User: An arginine sits on a helix of the ribonuclease P protein component from Bacillota, facing a designed nanobody. What surrounds it?

Target sequence: MKFSVSMKKNHEFRRLYAKGKSAATPSLVVYFRQTNRDYNKLGVTVSTKVGNAVKRNLVRRRLREIYRLNEERIPKGIDMVVVARQKSPYVSYAELEKAYLYACSRLQILSDLPKSGDNG

Starting nanobody: QVQLVESGGGLVQPGGSLRLSCAASGRGFRKLNLNWVRQPPGKGLEWVSGITARYGISVYADSVEGRFTIIRDNDKKMVYLQMTSLKTEDTAVYYCAKDNPSKNYGPDGFDSEGQGTQVTVSS

The two are predicted to dock like this:
């Protein structure tokens, strides 16, 4: 990740659930809040209601990868938590990514990708 | 301020198709996230589909995925719901709604002002 670190502390998750803005889809919910930092914190929540450990680990990996590949479309200086819903292990990666981008667009935190020349 | 008026409902047979229209008037249509919600007989409101303002990203409830398509035309200030493979369970009053800005940005927070348009799927 270029400007994001993992959110690790439970109170950071609870603060986002209580006070953050959110957008829900059938497969996931995105929470975010603005901070004064110049980097992001990303949390991913996959409850036991989603499935067994194999299903939960798959969903967690996919959501982190979706964030990573789209990180440059997200503003610097936010905290974000992505919460998997029960259908998440049963939808395709592409459907999960579309849901994530939909939620970010609804929250008005989605921007265009940098031009391809920036990657070299 | 935007006003939304639904139309295009009617009586169709199971397996049939129908296209609902939502005409917008006033300012700010291009900035709105827009949704279709429905109320089946004797039940509460059920979110059907939504489409975002900036990137036009659409999502659908499980019950309509693969059968319904939400379409946005910013130039005409229109949102459509193209329905195919209709089932009796799709019978409802359908409303066009914007997101409620004072609520969670989710399927549950909608602000519909129109009278809706009745869809009846019956053999």
């Amino acid at each position: 990740m270029k400007f994001s670190v993992s959110m690790k502390k439970n109170h950071e998750f609870r603060r986002l659930y209580a006070k953050g803005k959110s957008a829900a889809t059938p497969s996931l919910v995105v929470y975010f809040r603005q901070t004064n930092r110049d980097y992001n914190k990303l949390g991913v929540t996959v409850s036991t209601k989603v499935g067994n450990a194999v299903k939960r680990n798959l969903v967690r990996r996919r959501l982190r990868e979706i964030y990573r590949l789209n990180e440059e479309r997200i503003p610097k200086g936010i905290d974000m938590v992505v919460v998997a819903r029960q259908k998440s292990p049963y939808v395709s990666y592409a459907e999960l990514e579309k849901a994530y981008l939909y939620a970010c667009s609804r929250l008005q935190i989605l921007s265009d990708l940098p031009k391809s020349g920036d990657n070299g | 301020q935007v006003q939304l008026v639904e139309s295009g409902g009617g009586l169709v047979q199971p397996g049939g198709s129908l296209r609902l229209s939502c005409a917008a008037s006033g300012r700010g249509f291009r900035k709105l996230n827009l949704n279709w919600v429905r109320q089946p007989p004797g039940k509460g409101l059920e979110w059907v589909s939504g489409i975002t303002a900036r990137y036009g990203i659409s999502v659908y409830a499980d019950s309509v995925e693969g059968r319904f398509t939400i379409i946005r035309d910013n130039d005409k200030k229109m949102v459509y719901l193209q329905m195919t493979s209709l089932k009796t369970e799709d019978t409802a009053v359908y409303y066009c709604a914007k997101d409620n800005p004072s609520k969670n940005y989710g399927p549950d927070g909608f602000d519909s002002e129109g009278q809706g348009t009745q869809v009846t799927v019956s053999s």

Expert: That is target Arg106, in a site spanning its helix, a strand from Lys21 to Thr25 and nearby loops. Numbering runs sequentially along each chain, without an antibody scheme. Every structure here is a computed model and every binding outcome a prediction, with nothing measured. Each design is compared with the template, the best design so far.

User: Binder Asp99 forms a salt bridge with target Arg106. Tell me if D99Q compromises binding.

Expert: Yes, predicted binding is compromised, so the template stands. Gln99 still rests against the arginine and hydrogen-bonds to it, but a neutral amide probably cannot replace the attraction between opposite charges.

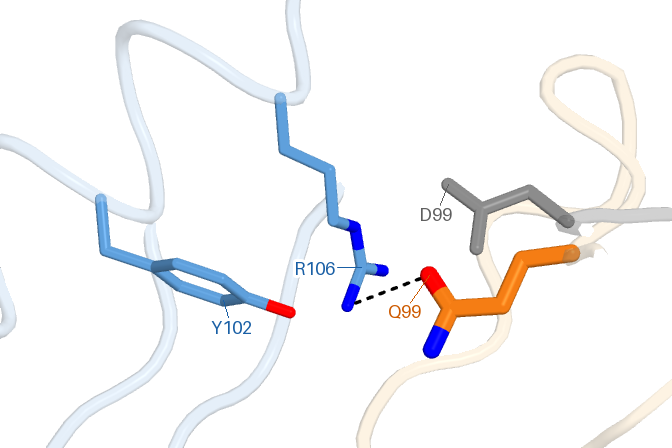
D99Q beside target Tyr102 and Arg106, with the old side chain gray, the new one orange and target residues blue. Here and below, any dashes link polar atoms that lie close in one sampled model; the text goes by what most predictions agree on, which may be fewer bonds.

User: Binder Asn33 lies against target Arg106, while binder Tyr55 touches target Leu110 and Ser111 and hydrogen-bonds to Asp112. N33R+Y55H: good idea or bad idea?

Expert: Bad idea; predicted binding drops sharply, and no reliable pose emerges. Placing one arginine beside another may cause repulsion, though the histidine could also contribute.

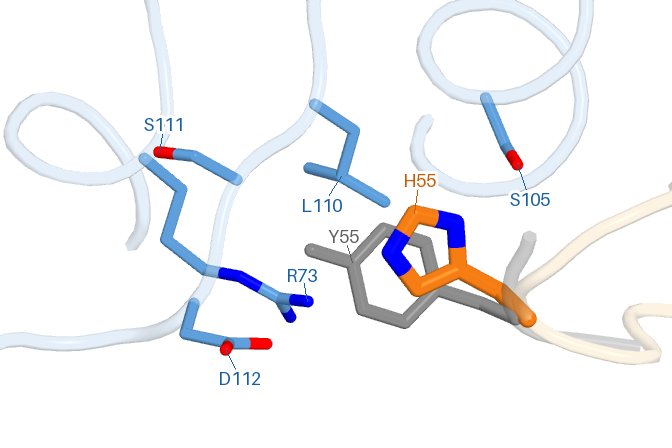
Y55H laid onto the template's pose, near target Leu110, Ser111 and Asp112.

User: Binder Gly50 only grazes target Tyr102, and Asn33 meets target Arg106. Does the nanobody bind better with N33Y+G50Y?

Expert: No, it is predicted to bind far worse. Its placement becomes uncertain, perhaps because two added rings crowd the target helix.

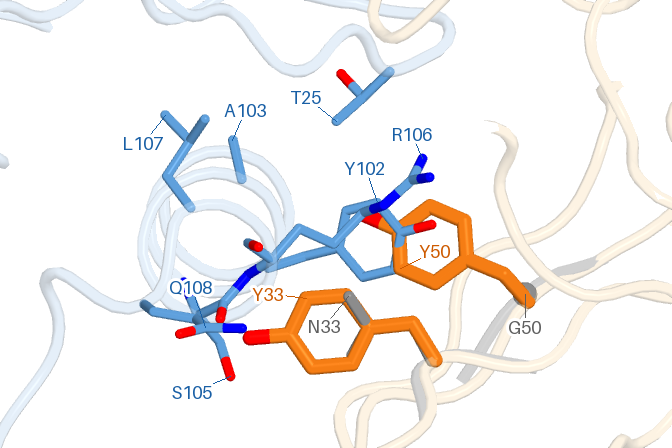
N33Y+G50Y overlaid on the template's pose, with target Tyr102 and Arg106.

User: Binder Ser58 hydrogen-bonds through its backbone to target Lys98, and Asp99 pairs with target Arg106. Is S58W+D99E better, worse or the same?

Expert: Much worse in the prediction, with no dependable binding arrangement. Glutamate keeps the charge, so its extra length or the tryptophan's bulk may be responsible.

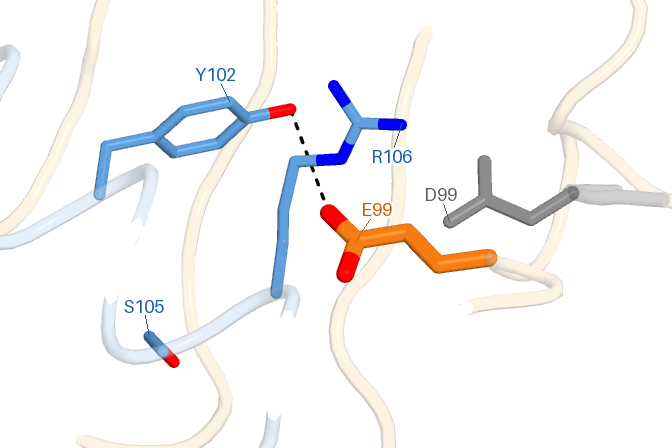
D99E near target Tyr102, Ser105 and Arg106.

User: Binder Tyr55 lies along the target's Leu110 to Asp112 loop, while binder Lys103 has no stable contact. Does Y55F+K103R give better affinity?

Expert: Yes, better predicted affinity, and this becomes the template. Phe55 loses the hydrogen bonds to target Asp112 but sits against all three loop residues, suggesting that the ring suffices without its hydroxyl. Binder Arg103 makes no lasting contact, yet neither mutation can be credited alone.

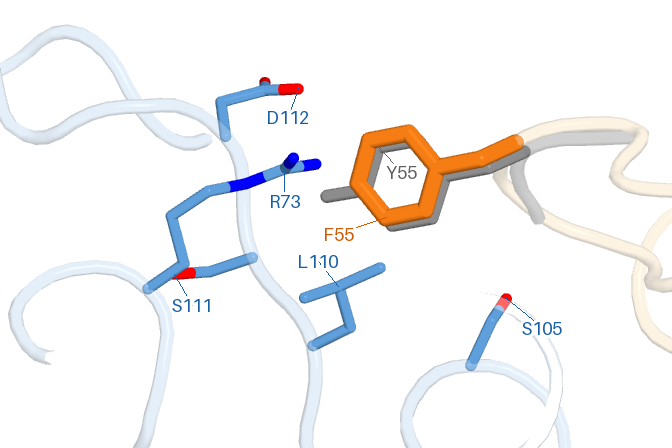
Y55F beside target Leu110, Ser111 and Asp112.

User: Binder Asn33 now also hydrogen-bonds to the backbone of target Arg106, and Phe55 covers that loop. Tell me if N33D+F55Y compromises binding.

Expert: Yes, severely, according to the model, which finds no convincing pose. Tyrosine is tolerated in the starting design, so suspicion falls on Asp33. Unlike asparagine, aspartate cannot donate a side-chain hydrogen bond to a backbone carbonyl.

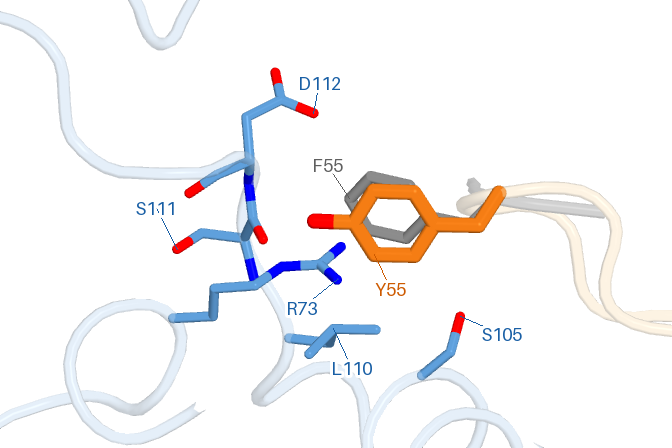
F55Y laid onto the template's pose, near target Leu110, Ser111 and Asp112.

User: Neither Leu34 nor Asp111 of the binder consistently touches the target. L34M+D111T: good idea or bad idea?

Expert: Good idea; computed affinity rises, and both mutations carry forward. Neither new residue makes a steady contact, but the backbone of binder Arg54 gains a hydrogen bond to target Ser105. The effect may be indirect, through how the binding loops sit.

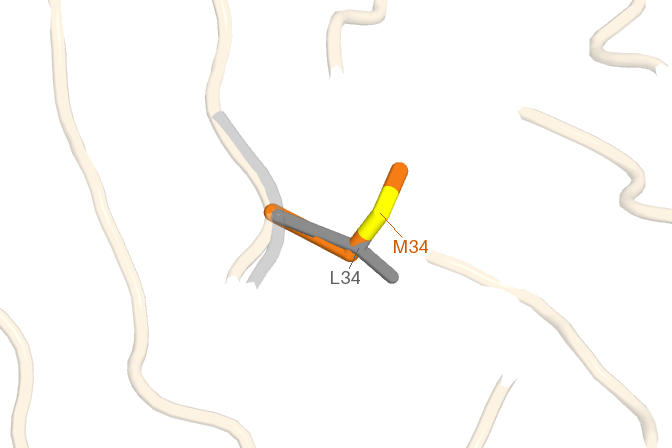
L34M, with no target residue close enough to draw.

User: Binder Val59 leans on target Tyr102, while binder Tyr105 now just brushes target Ser22 and Arg106. Is binding better with V59W+Y105E?

Expert: No, it is expected to be much worse, and the pose is unresolved. Tryptophan may be too large for valine's place, or glutamate may poorly replace an aromatic ring beside the target strand.

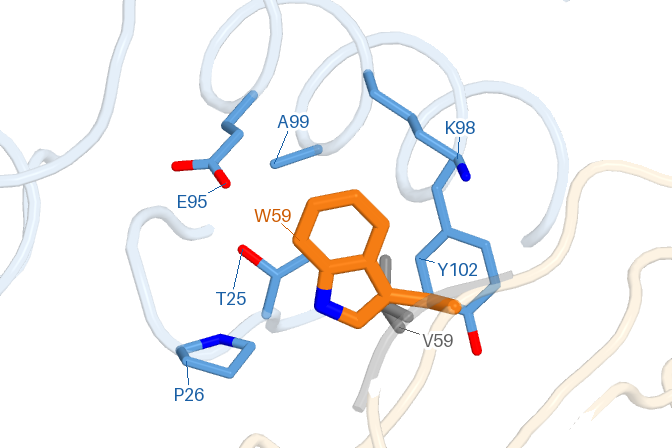
V59W among target Pro26, Lys98 and Tyr102.

User: Binder Gly109 scarcely reaches target Arg106. Is G109I better, worse or the same as the template?

Expert: About the same by prediction, so the template keeps glycine. Ile109 also only skims the arginine. Binder Arg103, Asn104 and Tyr105 gain hydrogen bonds to target Gly20, Ser22 and Ala24, respectively, while binder Asp99 loses its packing against Arg106. Extra hydrogen bonds need not mean a better design.

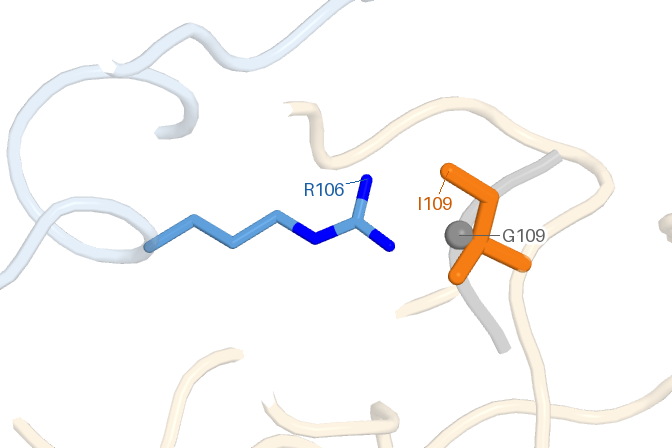
G109I beside target Arg106.

User: Binder Gly106 has no regular contact, and binder Phe110 lightly touches target Arg106. Does G106A+F110L give better affinity?

Expert: No, modeled affinity is about equal, and neither mutation is kept. Ala106 picks up a faint contact with the arginine while the new leucine loses one, so both seem peripheral.

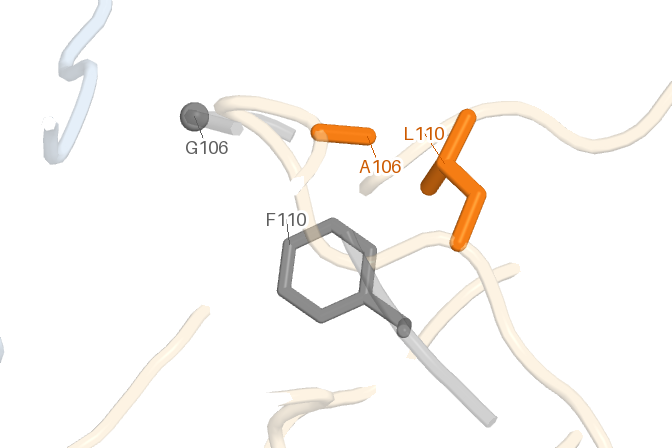
G106A+F110L, with the old binder laid onto the new pose and no target residue near enough to draw.

User: Binder Asn35 grazes target Tyr102, and Ile57 nestles against target Lys98, Leu101 and Tyr102. Tell me if N35W+I57V compromises binding.

Expert: Yes, predicted binding falls steeply, leaving no trustworthy pose. Valine may fill the helical patch less well, and tryptophan may clash, but this design cannot separate the two.

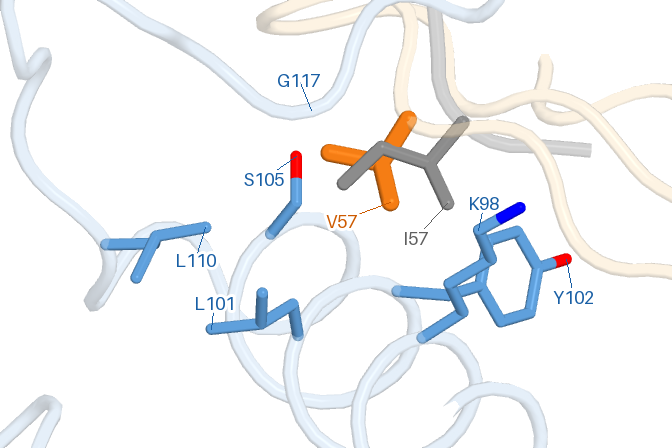
I57V facing target Lys98, Leu101 and Tyr102.

User: Binder Asp99 holds its salt bridge to target Arg106, and Tyr105 skims that arginine and target Ser22. D99S+Y105H: good idea or bad idea?

Expert: Bad idea; computed binding drops heavily, and the nanobody has no clear placement. Losing the negative charge is a plausible cause, as with D99Q, although histidine may add to the damage.

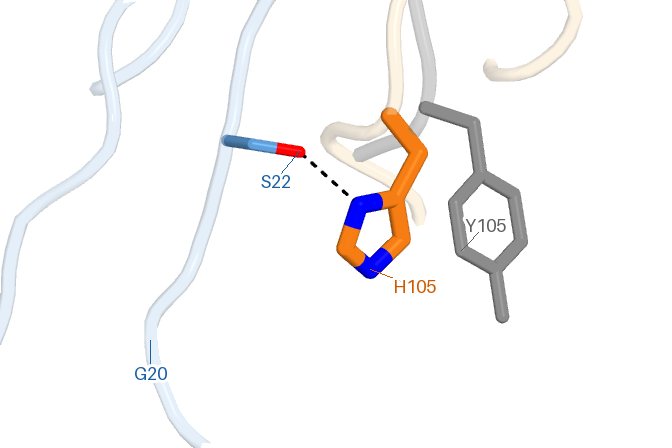
Y105H near target Gly20 and Ser22.

User: Binder Asn33 hydrogen-bonds to the backbone of target Arg106, a residue that binder Phe110 hardly reaches. Does the nanobody bind better with N33Y+F110N?

Expert: No, far worse in the model, with no credible pose. Tyrosine may again fit poorly at position 33, while replacing phenylalanine with a polar residue could unsettle the nanobody's own packing.

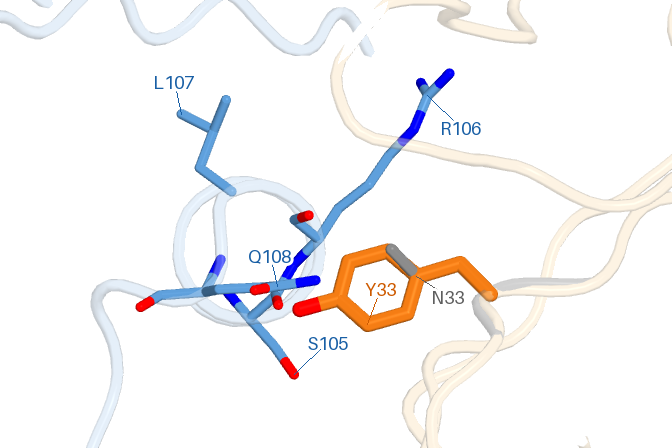
N33Y overlaid on the template's pose, beside target Ser105, Arg106 and Leu107.

User: D99Q+G106E changes the binder's salt-bridging aspartate and a glycine with no persistent contact. Is it better, worse or the same?

Expert: Far worse, by prediction. Gln99 keeps only a hydrogen bond to target Arg106, Glu106 finds no steady partner, and binder Arg54 loses a salt bridge to target Asp112. An acid elsewhere in the loop apparently cannot stand in for Asp99.

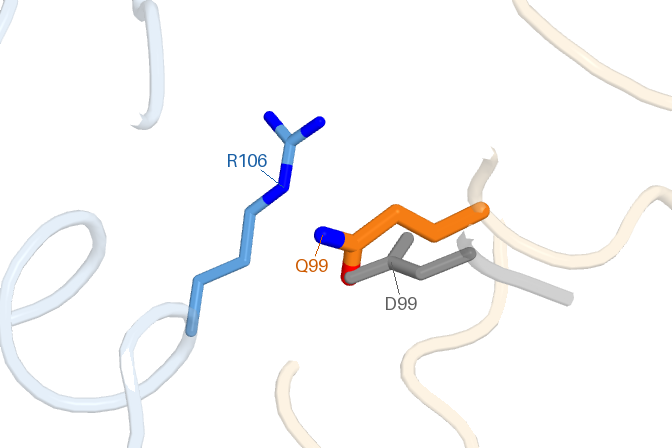
D99Q beside target Arg106.

User: Besides that bridge to Asp112, binder Arg54 and Ser58 use their backbones to hydrogen-bond to target Ser105 and Lys98, respectively. Does R54L+S58G give better affinity?

Expert: No, much poorer predicted affinity. Both backbone bonds survive, but leucine cannot form the salt bridge. That loss probably matters, and glycine may also loosen the backbone.

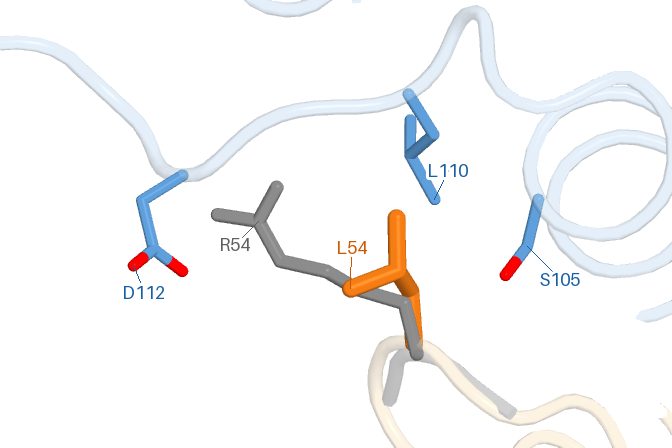
R54L near target Ser105, Leu110 and Asp112.

User: Binder Ile57 sits against target Lys98, Leu101 and Tyr102. Tell me if I57K compromises binding.

Expert: Yes, the predicted loss is large, and no pose is reliable. This single mutation puts a positive charge on a largely nonpolar patch beside a target lysine, so burying it is likely to be costly.

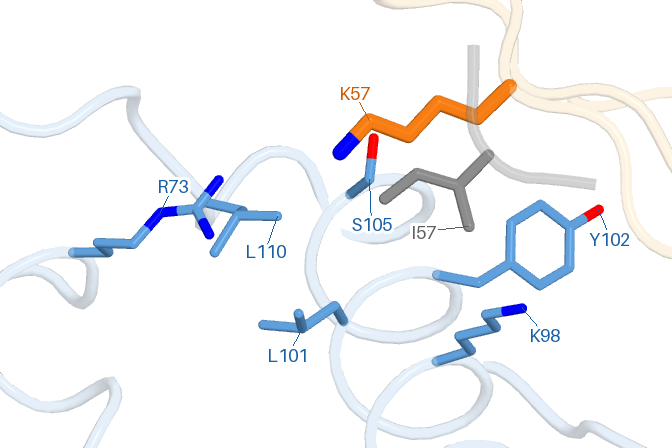
I57K among target Lys98, Leu101 and Tyr102.

User: Binder Pro107 touches target Ala24 in the starting design but has no firm contact in the template. P107L: good idea or bad idea?

Expert: Good idea; predicted affinity rises greatly, making this the template. The leucine lies against target Ala24, Thr25 and Pro26. Binder Ser58 and Asn104 gain hydrogen bonds to target Lys98 and Ser22, and binder Arg103 meets target Gly20, though Asp99 loses its packing against target Arg106. Leucine's reach and freer backbone probably help the loop settle along the strand.

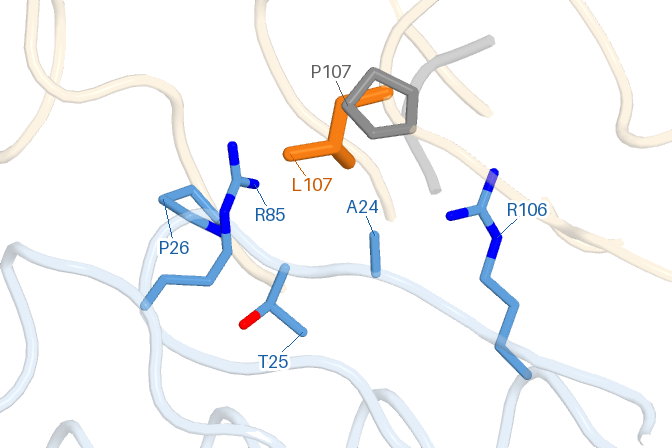
P107L beside target Ala24, Thr25 and Pro26.

User: Which design is best overall?

Expert: The one carrying L34M+Y55F+K103R+P107L+D111T, which is predicted to bind far better than the start and has a confidently modeled interface.

Its sequence: QVQLVESGGGLVQPGGSLRLSCAASGRGFRKLNMNWVRQPPGKGLEWVSGITARFGISVYADSVEGRFTIIRDNDKKMVYLQMTSLKTEDTAVYYCAKDNPSRNYGLDGFTSEGQGTQVTVSS

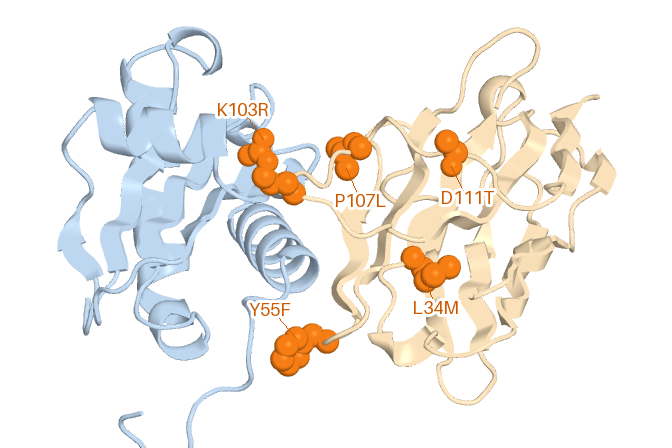
The final complex, with the target pale blue, the binder pale orange and side chains that differ from the start as orange spheres.

User: What does this target want from a binder?

Expert: The predictions favor surrounding target Arg106 with binder Asp99 for charge and Asn33 for a hydrogen bond to its backbone. Along the same helix, they favor nonpolar Ile57 and Val59 against target Tyr102, with binder Thr52 hydrogen-bonding to target Ser105. At the adjoining loop, binder Phe55 supplies a ring and Arg54 a positive partner for target Asp112.

Along the target strand, the favored design places a leucine at binder position 107, while binder Arg103 and Tyr105 make backbone hydrogen bonds and pack against the surface.

Single mutations give the clearest guidance: the predictions favor that leucine and disfavor neutralizing Asp99 or putting lysine at position 57. Paired mutations suggest, less certainly, avoiding replacement of Asn33 or Arg54 and large aromatics at binder positions 35, 50, 58 and 59.